The target was the FZ domain of mouse (Mus musculus) carboxypeptidase Z.

Target sequence: THSATCVDLHLRTCADAAYNHTSFPTPLEHRSWEAVESSPEYMLLGVIHFLLEGQCNPDLRLLGCSVLAPRCEGGHTQRPCRHVCEGLREACQPAFDAIDMAWPYFLDCAQYFAPEEEGCYDP

Starting minibinder sequence: MSEARRPARDFVARFFSARRIREIYREHPEIRRFLELLDEAEESSPEDIRLAGRALSVFQRELQQ

Predicted starting complex, target first:
Amino acid sequence: THSATCVDLHLRTCADAAYNHTSFPTPLEHRSWEAVESSPEYMLLGVIHFLLEGQCNPDLRLLGCSVLAPRCEGGHTQRPCRHVCEGLREACQPAFDAIDMAWPYFLDCAQYFAPEEEGCYDP
Amino acid sequence: MSEARRPARDFVARFFSARRIREIYREHPEIRRFLELLDEAEESSPEDIRLAGRALSVFQRELQQ
Repeated sequence: THSATCVDLHLRTCADAAYNHTSFPTPLEHRSWEAVESSPEYMLLGVIHFLLEGQCNPDLRLLGCSVLAPRCEGGHTQRPCRHVCEGLREACQPAFDAIDMAWPYFLDCAQYFAPEEEGCYDP
Repeated sequence: MSEARRPARDFVARFFSARRIREIYREHPEIRRFLELLDEAEESSPEDIRLAGRALSVFQRELQQ
């Protein structure tokens, strides 16, 4: 939501996102694609995908993209609205419970905004 | 998947030192079998998957610190 330099999105796991540009630093403070791809957050999502046997995906993976390669348009970054995160977490909770897995720490829904607080998108 | 046969164990081994892993297991005896079983061979038993899930929940809290 603040001024940013939008660059091409080159993270393969986010190639099917609805946007083509992102910005650094990411919300996780990564400053390069190499940093993102070697990060514990990036790798944790892959492990979760494996343990869940694909359940909750692609929506969970694409939510991960909101912190690993956030949408950037017109010099501004934007994130999904909080209710997008909350709805996904609620829908996925049974799958996470079945494997005793806690929700990923870097996708805590409190970090996202409601529309009246700041601009956000609802896919 | 095709890249790692034990993705949860590989994650822990990649991001935590052996010393830190031992410290964490001392504090969380309920997940000690996680690395001892070591082949998350597969999603072949629900018990192994749940153990991996519990272990990852513990280890991801450590990343927050």

All structures and effects on binding were computed rather than measured, with each outcome reflecting how a structure prediction model rated the interface.

## Step 1

The binder changes R20→E/L38→Y/D48→E/S57→T ranked lower than the starting design, which remained the template, the design on which further changes were made. Binder positions 20 and 38 had made no lasting contact with the target. Now E20 touched and hydrogen-bonded to target Y42, and Y38 lay against target F50 and L51. Binder T57 kept the serine's hydrogen bonds to the backbone of target D100 and A102 and added packing against A102, while position 48 stayed out of contact.

However, E20 also sat near the like-charged target E37, the binder shifted, and its F11 left target P40 and M43 for H49 and F50. Repulsion or the displacement of F11 may have outweighed the new contacts.

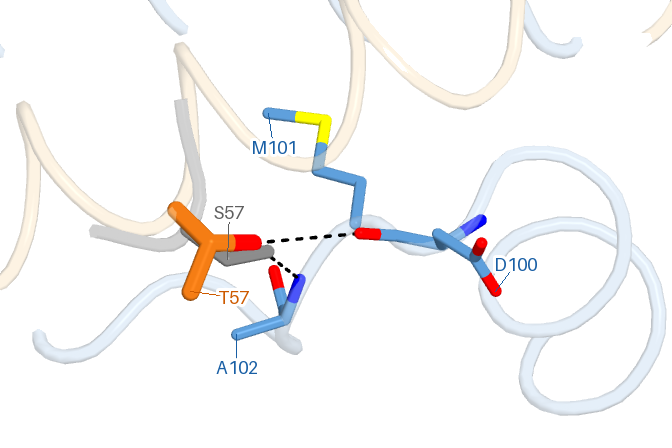
Binder S57→T beside target D100, M101 and A102, with the old side chain in gray, the new one in orange and target residues in blue. Here and below, any dashes link polar atoms that lie close in one sampled model; the text follows the consensus of the predictions, so the two can differ.

## Step 2

P7→M left predicted affinity about the same and was not kept. In helix 1 of the binder, methionine covered target V47 and F50 as proline had. Binder M1 reached target L51 and E53, and binder E3 reached target F50, but binder A52 parted from target L51. The hydrophobic patch opposite position 7 seemed to accept either nonpolar residue.

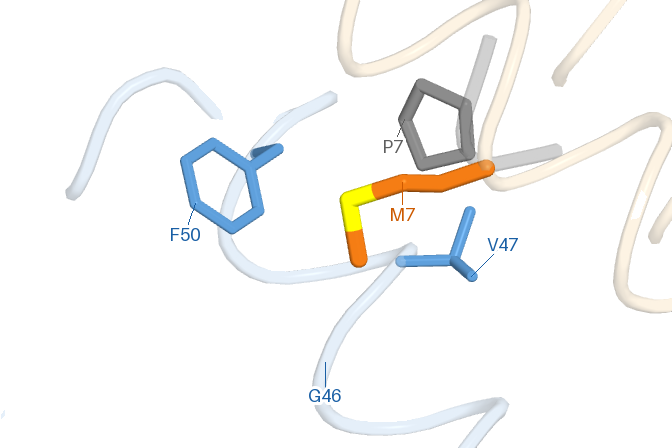
Binder P7→M with target G46, V47 and F50.

## Step 3

With M1→L/P7→L/L56→M, the design scored level with the template, which was retained. Binder L1 grazed target F50, where methionine had held no contact, and binder L7 rested on target G46 and V47 instead of V47 and F50. In helix 4, binder M56 stayed on target M101 but exchanged L44 for V47. Binder E3 and A4 picked up target F50, while binder S57 lost its hydrogen bond to target D100 and binder L63 left target Y105. Gains and losses may have balanced.

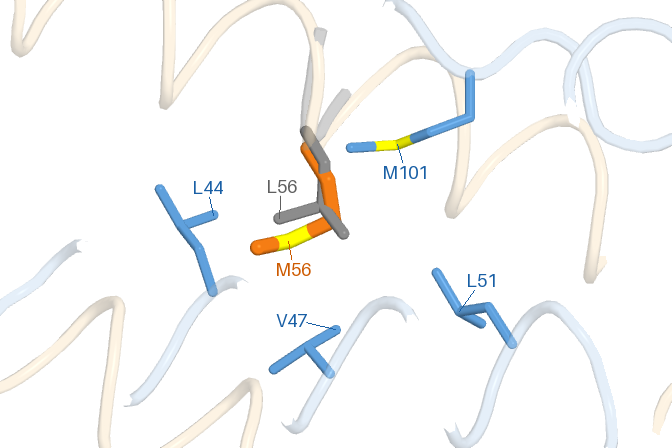
Binder L56→M among target L44, V47, L51 and M101.

## Step 4

Made alone, L56→M gave higher predicted affinity, and this design became the template. Position 56 again moved from target L44 and M101 to V47 and M101, and binder F11 also came to touch V47. The flexible, unbranched methionine probably fitted this nonpolar surface better than leucine. By implication, the accompanying changes in step 3 had masked its benefit.

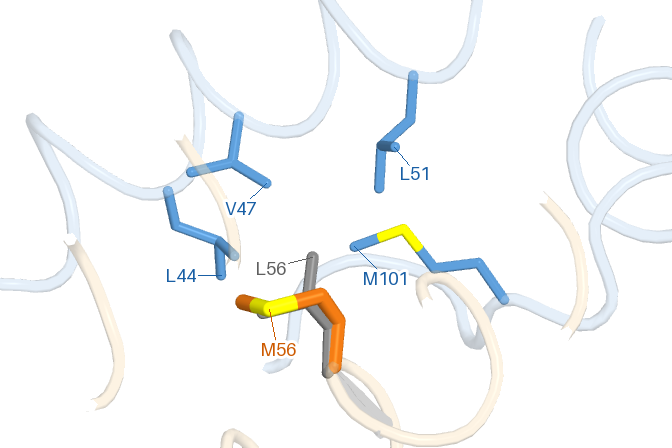
Binder L56→M with target L44, V47, L51 and M101.

## Step 5

E3→R/P7→L/S57→T scored above the template, and all three changes were carried forward. Binder R3 lay against target F50, whereas glutamate had made no stable contact. Arginine's long side chain and flat, positive tip generally suit an aromatic ring. Binder L7 spanned target V47 and F50, where the template's proline had reached only F50, and binder T57 added packing against target A102 to the existing backbone hydrogen bonds. Some contacts lapsed, including that of binder F11 with target V47. Better coverage around F50 was a plausible cause, but no change was isolated.

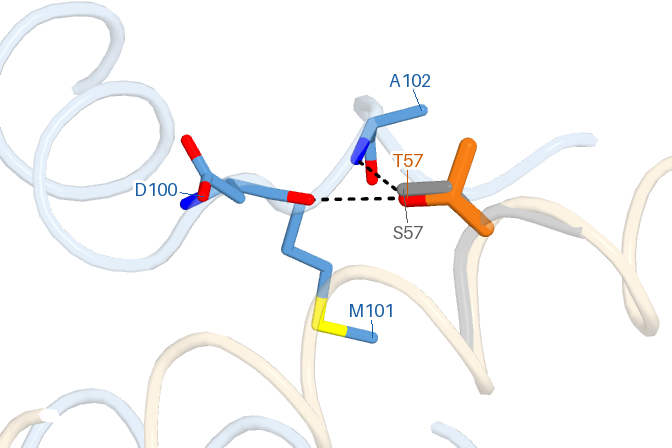
Binder S57→T next to target D100, M101 and A102.

## Step 6

The reversion T57→S was expected neither to help nor to hurt, and the template kept threonine. Serine gave up the packing against target A102 but preserved the hydrogen bonds to the backbone of D100 and A102. Threonine's methyl group thus appeared dispensable, which suggested that the gain in step 5 had come from binder R3, L7 or both.

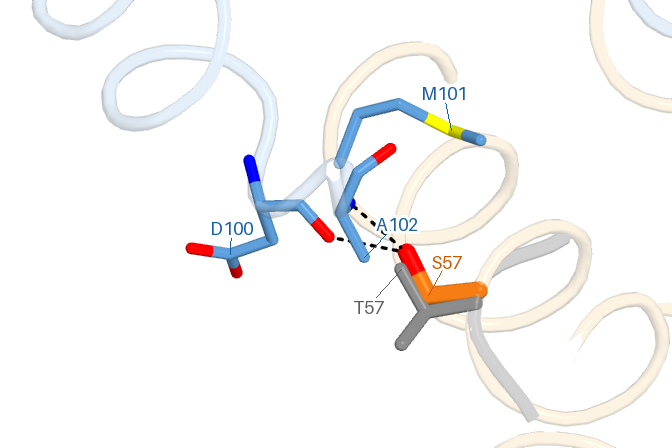
Binder T57→S next to target D100, M101 and A102.

## Step 7

Predicted affinity was lower with A52→I, and the change was dropped. In binder helix 4, isoleucine touched target L51 just as alanine had. Around it, binder I49 lost L51, binder F15 lost target S38, and binder T57 lost its hydrogen bond to target D100, although binder A4 and L7 made new contacts. The bulkier, branched residue may have nudged the helices out of a close fit that alanine allowed.

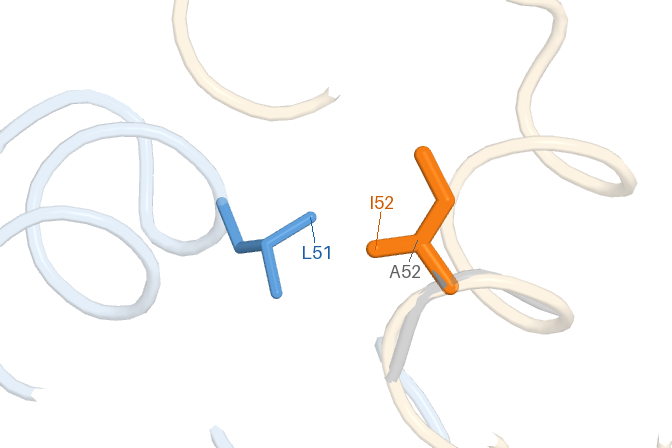
Binder A52→I opposite target L51.

## Step 8

M1→P/D10→E/A13→E/R33→A ranked higher and became the new template. Of these binder positions, only 10 met the target. Aspartate had just brushed target M43, whereas glutamate, longer by a methylene, settled against it, and binder R14 joined in. Binder R50 and R54 meanwhile lost some contact with target D100. Fuller coverage of M43 was the most visible explanation, though the other changes could have acted through the binder's own fold.

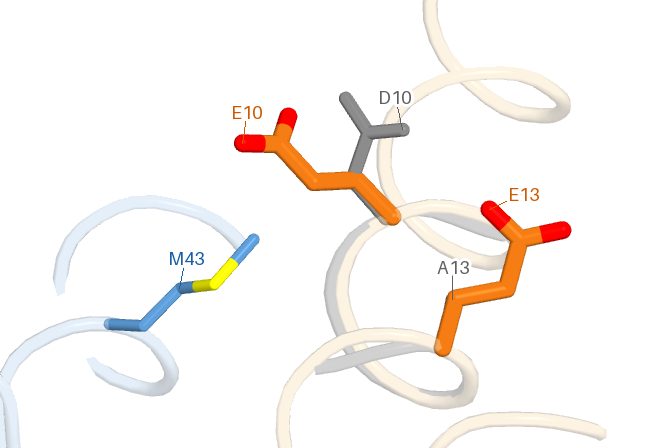
Binder D10→E/A13→E with target M43.

## Step 9

F11→M/S44→L/L63→I scored far below the template and was discarded. Binder F11 had bridged target P40, M43 and L44, but methionine reached only L44. The new leucine at binder loop position 44 pressed on target F50, which serine had only skimmed, while binder R3 and L7 lost F50 and binder R14 lost target M43. Binder I63 kept leucine's contacts with target P40 and Y105. Removal of the broad aromatic ring was a likely cause, although competition for F50 could also have contributed.

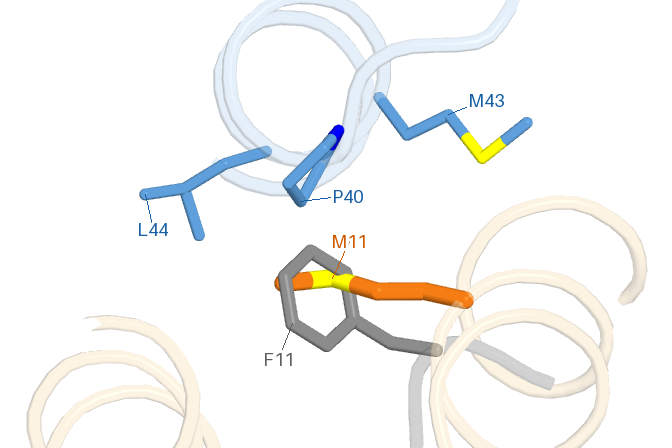
Binder F11→M against target P40, M43 and L44.

## Step 10

The combination E10→D/A41→S/S45→T was expected to hurt binding and was not adopted. Binder D10 still touched target M43, loop positions 41 and 45 were clear of the target before and after, and binder R50 regained target D100. These contacts did not explain the decline.

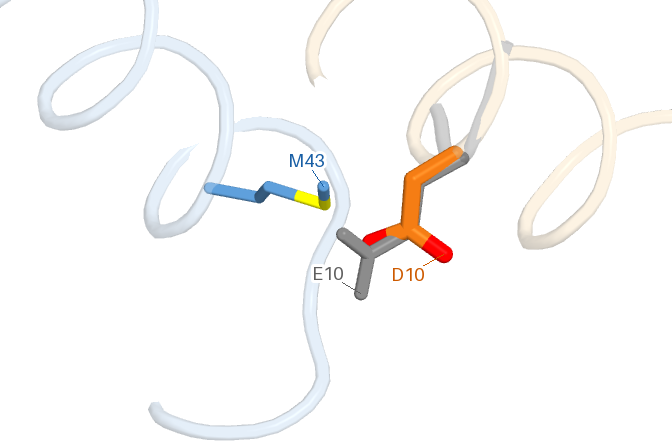
Binder E10→D beside target M43.

## Step 11

Q60→M ranked about equal to the template, so glutamine stayed. From binder helix 4, Q60 had lain against target L44, P104 and Y105 and hydrogen-bonded to the backbone of A102 and Y105. Methionine lacked those bonds, but kept the packing and extended it to target M101 and A102. Binder T57 also lost its bond to target D100. Wider nonpolar contact apparently made up for the missing polar interactions.

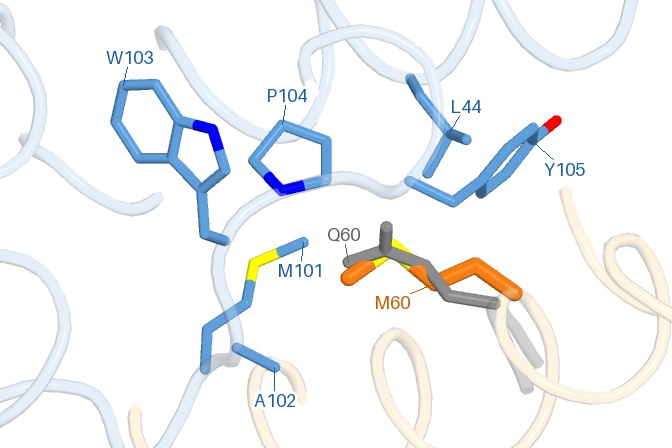
Binder Q60→M with target L44, M101, A102, W103, P104 and Y105.

## Step 12

Predicted affinity was essentially unchanged by L37→S/L38→R/E40→K/A41→S, and the template stood. None of these binder loop residues engaged the target in either form, which probably explained why lost hydrophobicity and added positive charge were tolerated. Elsewhere, binder T57 and Q60 lost their hydrogen bonds to target D100 and A102, respectively, and binder R50 gained contact with D100.

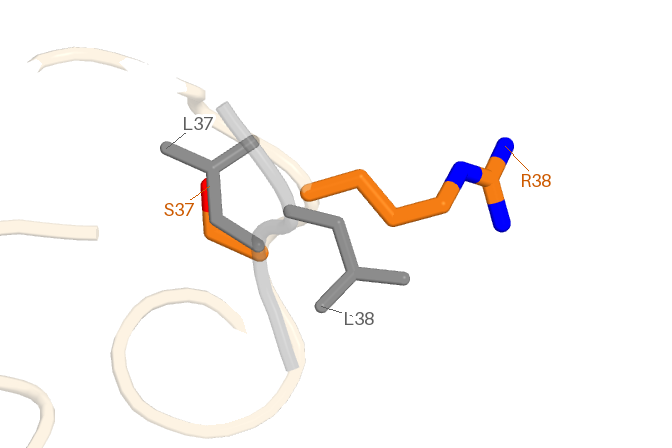
Binder L37→S/L38→R, with no target residue near enough to be drawn.

## Step 13

E10→D/E13→F/S44→A ranked lower and was set aside. Binder D10 only grazed target M43, and binder R14 lost it, reversing the contacts gained in step 8. Binder F13, like the glutamate before it, found no partner, and binder A44 gave up serine's faint contact with target F50. Binder A52 also left target L51, while binder A4 moved onto it. Both returns to aspartate had now scored below the template, consistent with a preference for glutamate's reach, though neither was made alone.

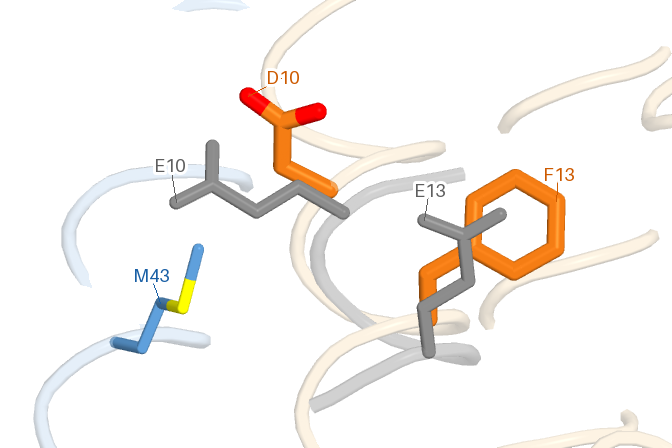
Binder E10→D/E13→F with target M43.

## Step 14

For E10→M/F11→T/G53→F/T57→M, predicted affinity was far lower, and the template was retained. The binder could not be placed reliably, so its new contacts were unknown. In the template, binder G53 sat in light contact with target L51, I99, D100 and M101, probably leaving little room for phenylalanine. The changes also replaced binder E10 beside target M43 and removed the F11 ring and the hydrogen-bonding hydroxyl of T57. Any of these could have contributed.

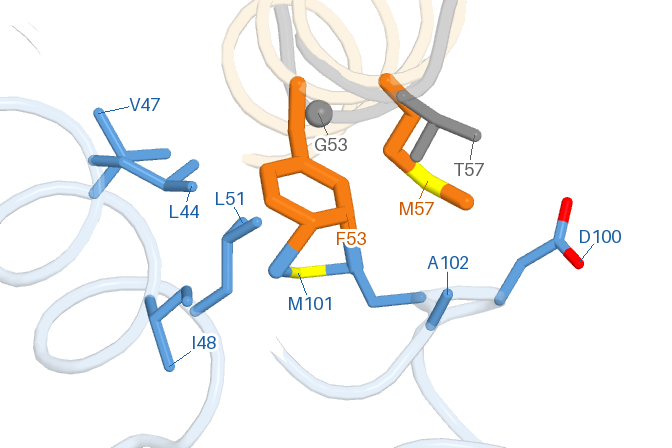
Binder G53→F/T57→M, with the old binder laid onto the new pose, near target L44, V47, I48, L51, D100, M101 and A102.

## Step 15

A33→E/L38→E/S44→P/E62→R scored on a par with the template and was not carried forward. Binder positions 33, 38 and 62 remained off the interface, and binder P44 brushed target F50 as serine had. Binder R50 and R54 gained contact with target D100, while binder R14 lost target M43. As in step 12, altering charges away from the target seemed to matter little.

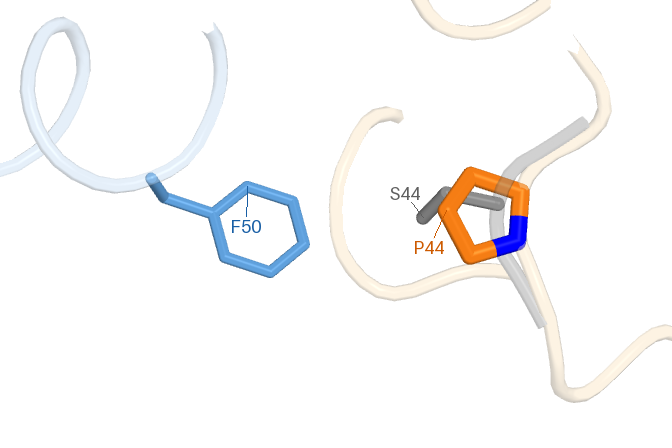
Binder S44→P near target F50.

## Step 16

F11→A/G53→V/T57→K/Q60→S was expected to hurt binding severely and was rejected. No dependable arrangement of the complex emerged, so causes could only be inferred from the template. Alanine was probably too small to cover target P40, M43 and L44, and valine added bulk where binder helix 4 approached the target closely. Lysine and serine were unlikely to reproduce the hydrogen bonds that binder T57 and Q60 had made to the target backbone. As in step 14, positions 11, 53 and 57 changed together and their effects could not be separated.

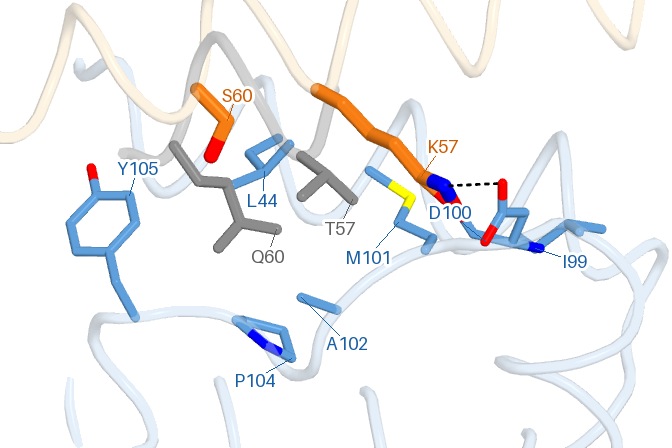
Binder T57→K/Q60→S with target L44, I99, D100, M101, A102, P104 and Y105.

## Final design

The best design was the template from step 8. It carried M1→P/E3→R/P7→L/D10→E/A13→E/R33→A/L56→M/S57→T and ranked far higher than the starting design.

Final sequence: PSRARRLAREFVERFFSARRIREIYREHPEIRAFLELLDEAEESSPEDIRLAGRAMTVFQRELQQ

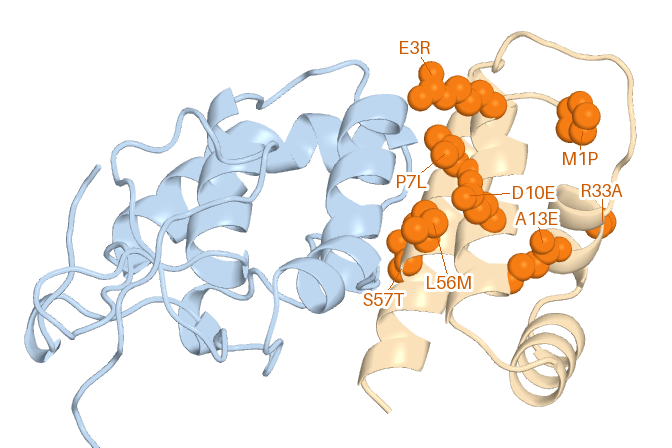
The whole final complex, with the target in pale blue, the binder in pale orange and side chains that differ from the start as orange spheres.

The predictions favored a binder whose helices 1 and 4 covered the target's nonpolar helical face and adjoining D100–Y105 loop. In helix 1, they favored aromatic F11 over target P40, M43 and L44, alongside F15, which was never varied. The long side chains of binder E10 and R14 flanked target M43, and binder R3 and L7 covered target F50, though these preferences rested on combined changes.

In helix 4, the clearest preferences were flexible methionine at 56, against target V47 and M101, and small alanine at 52, against target L51. Keeping glycine at 53 appeared prudent. Position 57 accepted serine or threonine, each offering a hydroxyl to the target backbone, and position 60 accepted glutamine or methionine, both long enough to reach the loop. Binder I49, R50, L63 and Q64, with the salt bridge from binder R54 to target D100, completed the interface.

The predictions disfavored added bulk at binder position 52. Less certainly, since other changes came with them, they also disfavored bulk at 53, loss of the ring at 11, aspartate at 10, long residues lacking a hydroxyl at 57, and an acidic residue near target E37.